Client: The target is VHS1022 protein.
Target sequence: MFNVQIINARNLAKKGANLVSTAQINNANRETLESVVKLADRAQELYAIVKESEGGEIPANIKSFIRNADNLRKDYSARAIDPAYSRPERATFETLGNDLSVIVRLAAEIK
Starting binder sequence: SEEKEFLKGLIKHFERIYKFYYKEYSEVLNKKLSGENFSEEDEKDLKDLRNQYIKFKRKVSELKDKL

The predicted pose of the binder on its target:
Amino acid sequence: MFNVQIINARNLAKKGANLVSTAQINNANRETLESVVKLADRAQELYAIVKESEGGEIPANIKSFIRNADNLRKDYSARAIDPAYSRPERATFETLGNDLSVIVRLAAEIK
Amino acid sequence: SEEKEFLKGLIKHFERIYKFYYKEYSEVLNKKLSGENFSEEDEKDLKDLRNQYIKFKRKVSELKDKL
């Protein structure tokens, strides 16, 4: 079994799980929690596809996953400097944006 | 209430996460117990998976206490 794609997809699912945990610990609002939960669920689905094909199948929706993750990253990076949010809220958005940058880079390695 | 329903949904999500880690942990543990070659990297993986499983299981308990 060639494991590079399985390893990358599992790591993506792990990063998704940590993203949700980070959002929850930092008291992210409901909208944010729902968005990161949806993304994390998609990462687990991607992993299931890669794992079941033993690393031989690139999930059909990987491009949309990357686009969605990058859109969240951009949104949270913008909110991190938006004075409409409190200082703790802005710090949370900055952290989540940074985590999403890693997620986008890792997902781009699944080929 | 609306807050309780949201919390229940979040709990279910974290339950999926710890079940994911438990399944991954179980597969690596079975490799070790089967007598297959079990490298230093495999040991690190096993420890990490166990730690993550415990972390998210604890998080579920913490959230259930808020119900």
């Amino acid at each position: 079994m060639f494991n590079v794609q399985i390893i990358n997809a599992r790591n993506l699912a792990k990063k998704g799980a940590n993203l949700v945990s980070t959002a929850q610990i930092n008291n992210a609002n409901r909208e944010t929690l729902e968005s990161v939960v949806k993304l994390a669920d998609r990462a687990q689905e991607l992993y299931a596809i890669v794992k079941e094909s033993e690393g031989g199948e690139i999930p059909a929706n990987i491009k949309s996953f990357i686009r969605n993750a990058d859109n969240l990253r951009k949104d949270y990076s913008a909110r991190a400097i938006d004075p409409a949010y409190s200082r703790p809220e802005r710090a949370t958005f900055e952290t989540l944006g940074n985590d999403l940058s890693v997620i986008v880079r890792l997902a781009a390695e699944i080929k | 209430s609306e807050e309780k329903e949201f919390l229940k949904g979040l709990i279910k999500h974290f339950e999926r996460i710890y079940k994911f880690y438990y399944k991954e942990y179980s597969e690596v543990l079975n490799k070790k117990l089967s007598g297959e070659n079990f490298s230093e990297e495999d040991e690190k993986d096993l420890k990490d998976l166990r730690n993550q499983y415990i972390k998210f299981k604890r998080k579920v308990s913490e959230l259930k206490d808020k119900l």
Every structure and outcome discussed here is a model's prediction, untested by experiment.

Client: The first variant is K59R, on the binder's helix 2. What does it change?

Consultant: In the parent sequence, which is the starting design, Lys59 hydrogen-bonds to target Gln24. The replacement is predicted to be neutral, so the parent sequence stays. Arg59 keeps that hydrogen bond and also packs against target Ile25. Probably the two residues are interchangeable here because both are long and positively charged.

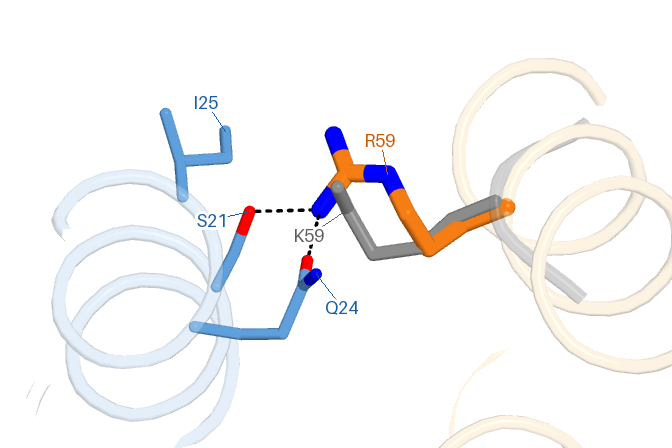
Close-up of K59R, with the old side chain in gray, the new one in orange and target residues Ser21, Gln24 and Ile25 in blue. Each close-up shows one of several predicted models, with close polar atoms joined by dashes; the text follows the consensus of the predictions, so the two can differ.

Client: Next is L49M/F56I, two replacements on helix 2.

Consultant: Leu49 packs against target Arg10, and Phe56 against target Ala17 and Ser21. The pair is computed to be strongly unfavorable, and the parent sequence is kept. Met49 has only marginal contact with Arg10, as does Ile56 with Ser21, and Ala17 is no longer touched. Losing the broad aromatic ring at 56 may matter, but this variant can't separate the two replacements.

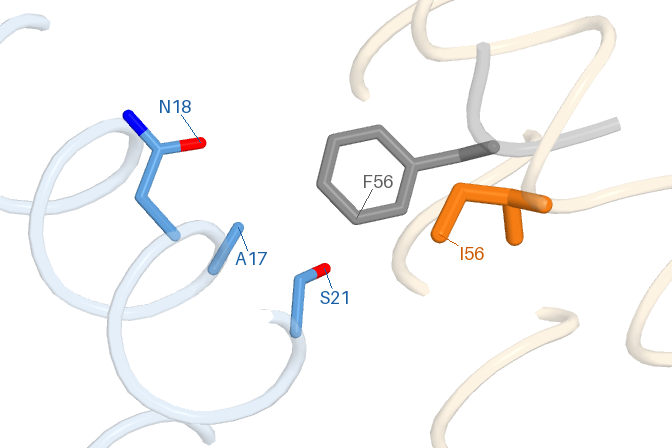
Close-up of F56I, with target residues Ala17, Asn18 and Ser21.

Client: What about R16H, on helix 1?

Consultant: Arg16 forms a salt bridge with target Asp41. The variant underperforms the parent sequence in silico, by a clear margin, and is dropped. His16 finds no stable partner on the target, and the binder's Phe20 loses its packing on target Lys14. A likely reason is that histidine is shorter than arginine and carries a full positive charge less reliably, so Asp41 goes unanswered.

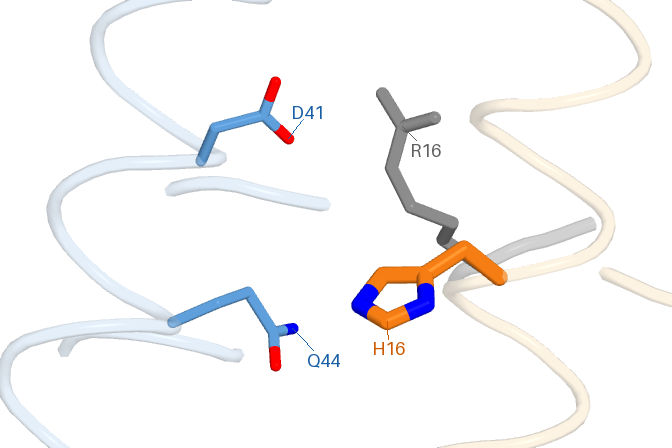
Close-up of R16H, with target residues Asp41 and Gln44.

Client: And S26K, also on helix 1?

Consultant: Ser26 has no stable contact with the target. The replacement is predicted to be neutral, and the parent sequence doesn't change. Lys26 makes no stable contact either, which fits a side chain that sits away from the interface.

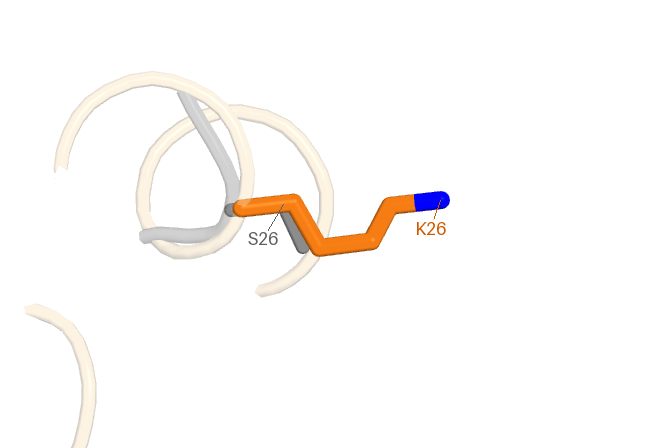
Close-up of S26K, where no target residue is close enough to be drawn.

Client: Consider H13F, in the middle of helix 1.

Consultant: His13 packs against target Val20 and Val37 and hydrogen-bonds to target Asp41. The replacement is predicted to improve binding, clearly, and H13F becomes part of the new parent sequence. Phe13 gives up the hydrogen bond but keeps both valines and adds packing on target Ala40 and Asp41. Elsewhere, the binder's Ile17 now reaches target Gln44, Lys55 hydrogen-bonds to target Asn18, and Leu63 packs on target Gln24, while Phe14 loses Gln24 and Phe20 loses Ala13 and Lys14. The likely gain is that a nonpolar ring suits a patch made largely of valine and alanine.

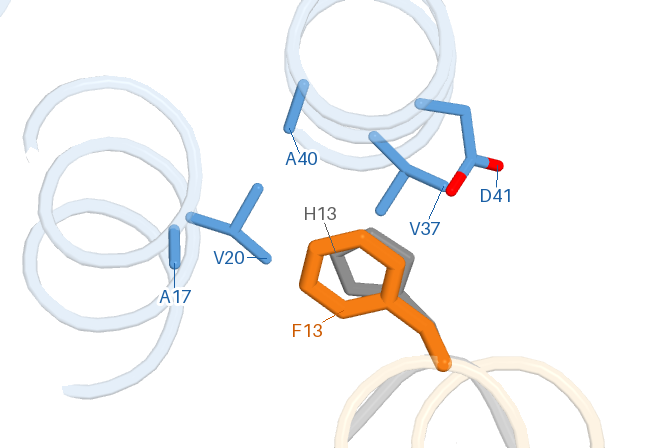
Close-up of H13F, with target residues Ala17, Val20, Val37, Ala40 and Asp41.

Client: With Phe13 in place, how does R16N fare?

Consultant: Arg16 still holds its salt bridge with target Asp41. Swapping it for asparagine is predicted to impair binding, a plain loss, so Arg16 stays. Asn16 has no stable target contact. The binder's Phe56 and Lys59 both gain packing on target Ser21, though Leu63 loses Gln24. Asparagine is short and uncharged, so it probably can't replace the attraction to Asp41.

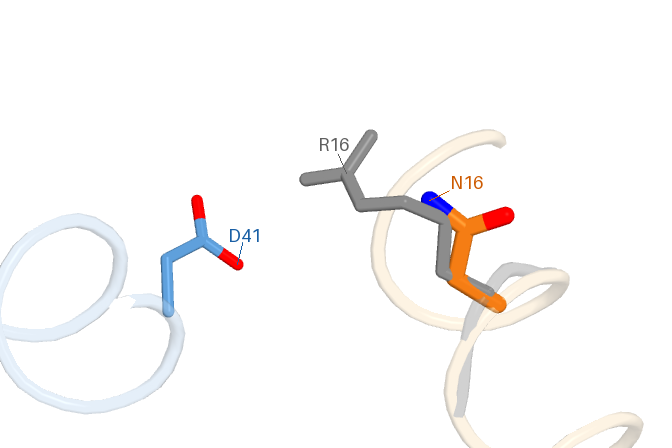
Close-up of R16N, with target residue Asp41.

Client: Now E2L/F6H, both near the start of helix 1.

Consultant: Glu2 packs on target Arg30, and Phe6 packs on target Arg30, Leu33 and Glu34. Together the replacements are computed to be unfavorable, and the parent sequence stands. Leu2 hardly meets Arg30, and His6 keeps Arg30 and Leu33 but loses Glu34. One plausible reason is that a negative charge near Arg30 and a nonpolar ring near Leu33 are both given up; how much each contributes is unknown.

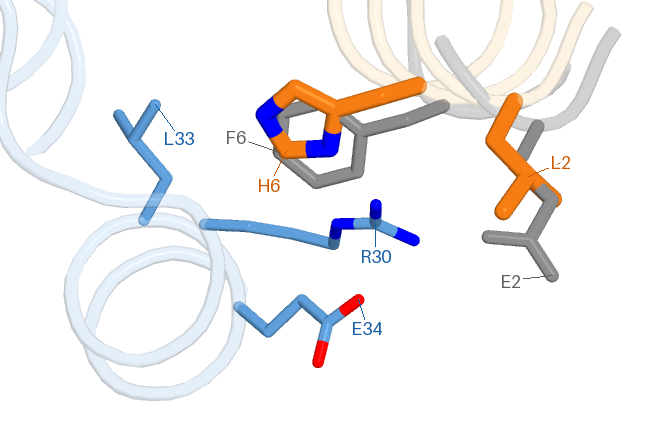
Close-up of F6H and E2L, with target residues Arg30, Leu33 and Glu34.

Client: Back to position 16, this time with R16G.

Consultant: The contact at stake is again the salt bridge from Arg16 to target Asp41. This variant falls far below the parent sequence in silico and is set aside. Gly16 has no side chain with which to reach the target, so the charge pairing is gone. That fits a loss, but the contacts don't show why it is larger than with asparagine.

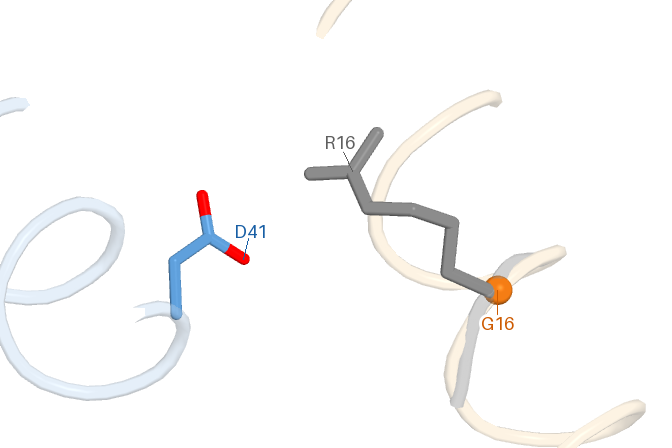
Close-up of R16G, with target residue Asp41.

Client: What do F13Y/E24D do together on helix 1?

Consultant: Phe13 packs on target Val20, Val37, Ala40 and Asp41. Glu24 forms salt bridges with target Arg10 and Lys51, and both packs on and hydrogen-bonds to target Tyr47. The pair is predicted to be strongly deleterious, and neither replacement is kept. Tyr13 retains all four packing partners. Asp24 keeps Tyr47 and Lys51 but loses the salt bridge with Arg10, while the side chain of the binder's Tyr21 gains a hydrogen bond to the backbone of target Lys14. The shorter acid's loss of Arg10 is the visible deficit, though tyrosine's added hydroxyl can't be cleared of blame here.

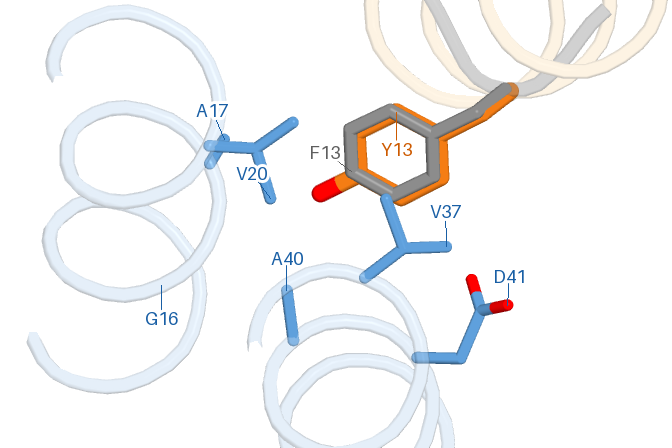
Close-up of F13Y, with target residues Gly16, Ala17, Val20, Val37, Ala40 and Asp41.

Client: Next, R16N/F56I, one replacement on each helix.

Consultant: Arg16 pairs with target Asp41, and Phe56 packs on target Ala17. The outcome is a large predicted impairment of binding, so the parent sequence remains. Neither Asn16 nor Ile56 has a stable target contact, and the binder's Lys55 loses its hydrogen bond to target Asn18. R16N alone costs less on this same parent sequence, so adding F56I appears to make matters worse, probably because isoleucine lacks the flat aromatic surface of phenylalanine.

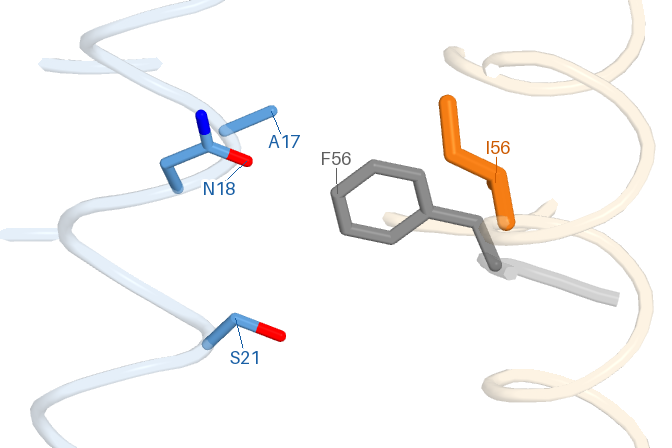
Close-up of F56I, with target residues Ala17, Asn18 and Ser21.

Client: Does F13L work, given that leucine is also nonpolar?

Consultant: Phe13 covers target Val20, Val37, Ala40 and Asp41. The leucine variant is computed to be highly unfavorable, and Phe13 is retained. The model doesn't place Leu13 with confidence, so its contacts can't be read. Leucine is smaller and has no ring, which may leave the patch poorly filled.

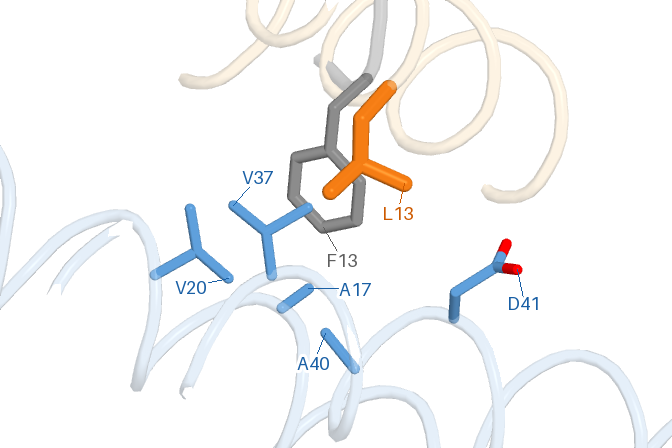
Close-up of F13L, with target residues Ala17, Val20, Val37, Ala40 and Asp41.

Client: Then E24Y?

Consultant: Glu24 bridges target Arg10 and Lys51 and engages target Tyr47. By prediction, the replacement is severely deleterious, and Glu24 stays. Tyr24 packs on Tyr47 and Lys51, but both salt bridges and the hydrogen bond disappear. Aromatic packing apparently doesn't make up for losing a negative charge between two positive residues.

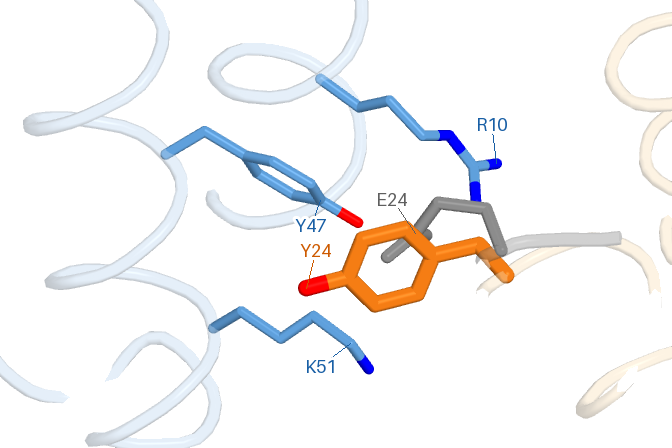
Close-up of E24Y, with target residues Arg10, Tyr47 and Lys51.

Client: And Y21Q/D48V, which spans both helices?

Consultant: Both old residues meet target Lys14: Tyr21 packs on it, and Asp48 forms a salt bridge with it. The variant underperforms the parent sequence in silico by a wide margin and isn't adopted. Gln21 has no stable target contact, and Val48 only grazes Lys14. The binder's Phe20 also loses target Gln44, and Leu49 loses target Arg10. Removing the negative charge opposite Lys14 is a likely factor, but the two replacements can't be told apart.

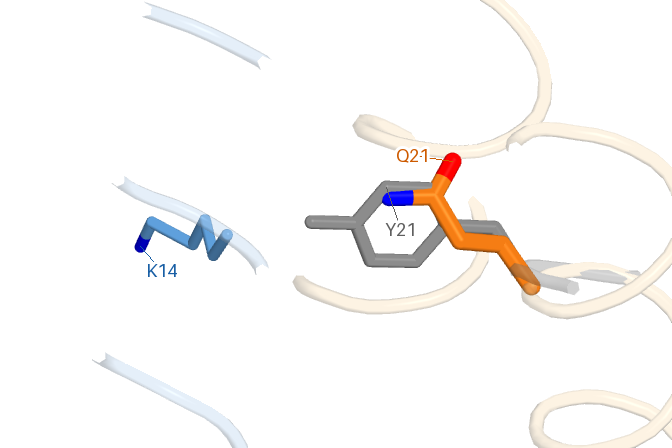
Close-up of Y21Q, with target residue Lys14.

Client: What does E24D do on its own?

Consultant: Glu24 has the same partners as before: target Arg10, Lys51 and Tyr47. Even this small change is predicted to impair binding greatly, so the parent sequence keeps Glu24. Asp24 holds on to Lys51 and Tyr47 but not the salt bridge with Arg10. The binder's Tyr21 side chain again gains a hydrogen bond to the backbone of Lys14, and Phe20 loses Gln44. The charge is unchanged, so the shorter reach is the probable problem.

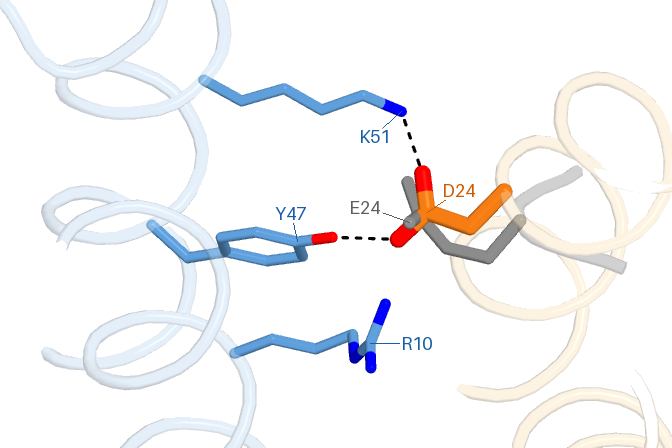
Close-up of E24D, with target residues Arg10, Tyr47 and Lys51.

Client: Consider K12Q/Q52N, one on each helix.

Consultant: Lys12 has no stable target contact, while Gln52 packs on target Lys14. The pair outperforms the parent sequence in silico, clearly, and both replacements are carried forward. Yet neither Gln12 nor Asn52 makes a stable target contact. Around them, the binder's Phe20 and Glu24 gain packing on target Arg10, and Lys59 gains Ser21, while Leu63 loses Gln24. These contacts don't really explain the gain, and neither replacement can be given the credit.

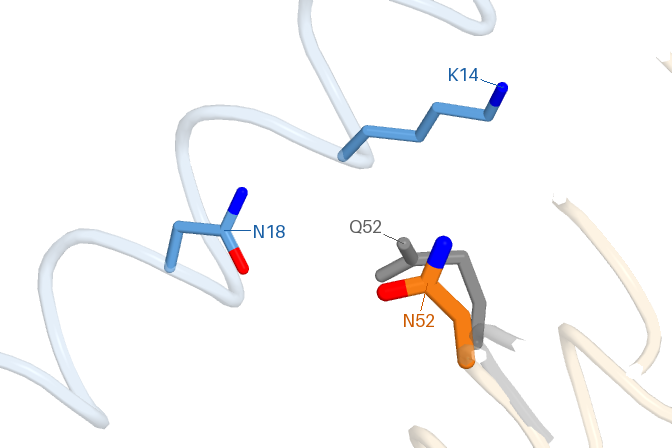
Close-up of Q52N, with target residues Lys14 and Asn18.

Client: On that new parent sequence, what about F20L/D45N?

Consultant: Phe20 packs on target Arg10, Gln44 and Tyr47, and Asp45 forms a salt bridge with target Arg10. The pair is computed to be very unfavorable and is rejected. Leu20 keeps only Tyr47. Asn45 hydrogen-bonds to Arg10 and packs on target Phe2, but the salt bridge is gone. Less aromatic surface and a lost negative charge near Arg10 both fit the result, in unknown shares.

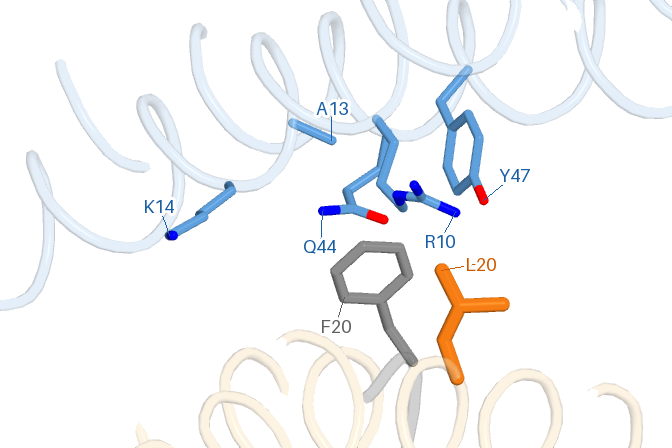
Close-up of F20L, with target residues Arg10, Ala13, Lys14, Gln44 and Tyr47.

Client: Which design comes out best overall?

Consultant: The one carrying H13F/K12Q/Q52N, which is predicted to be a large improvement on the starting sequence.
Best binder sequence: SEEKEFLKGLIQFFERIYKFYYKEYSEVLNKKLSGENFSEEDEKDLKDLRNNYIKFKRKVSELKDKL

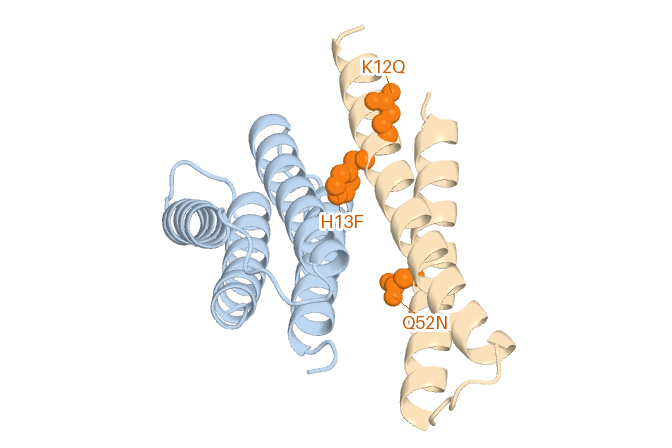
The whole final complex, with the target in pale blue, the binder in pale orange and the side chains that differ from the start as orange spheres.

Client: So what does this target want from a binder?

Consultant: The predictions favor a nonpolar aromatic ring at binder position 13, over target Val20, Val37 and Ala40. Phenylalanine beats histidine, and leucine does badly; tyrosine is tested only alongside E24D, so it remains unresolved. Position 56 also favors phenylalanine over isoleucine, against target Ala17 and Ser21.

Charge matters just as much. Position 16 favors arginine, facing target Asp41; histidine, asparagine and glycine all lose that pairing. Position 24 favors glutamate, long enough to reach both Arg10 and Lys51 on the target; aspartate and tyrosine fall well short.

Other advice is more tentative, because the replacements were paired. It seems prudent to keep Phe6, Phe20 and Tyr21 as aromatic contacts, and Asp45 and Asp48 as negative partners for target Arg10 and Lys14. Positions 26 and 59 tolerate the changes tried. Gln12 and Asn52 are worth keeping together, though the reason is unclear. Above all, avoid shortening or neutralizing the charged residues at 16 and 24, or trimming the rings at 13 and 56.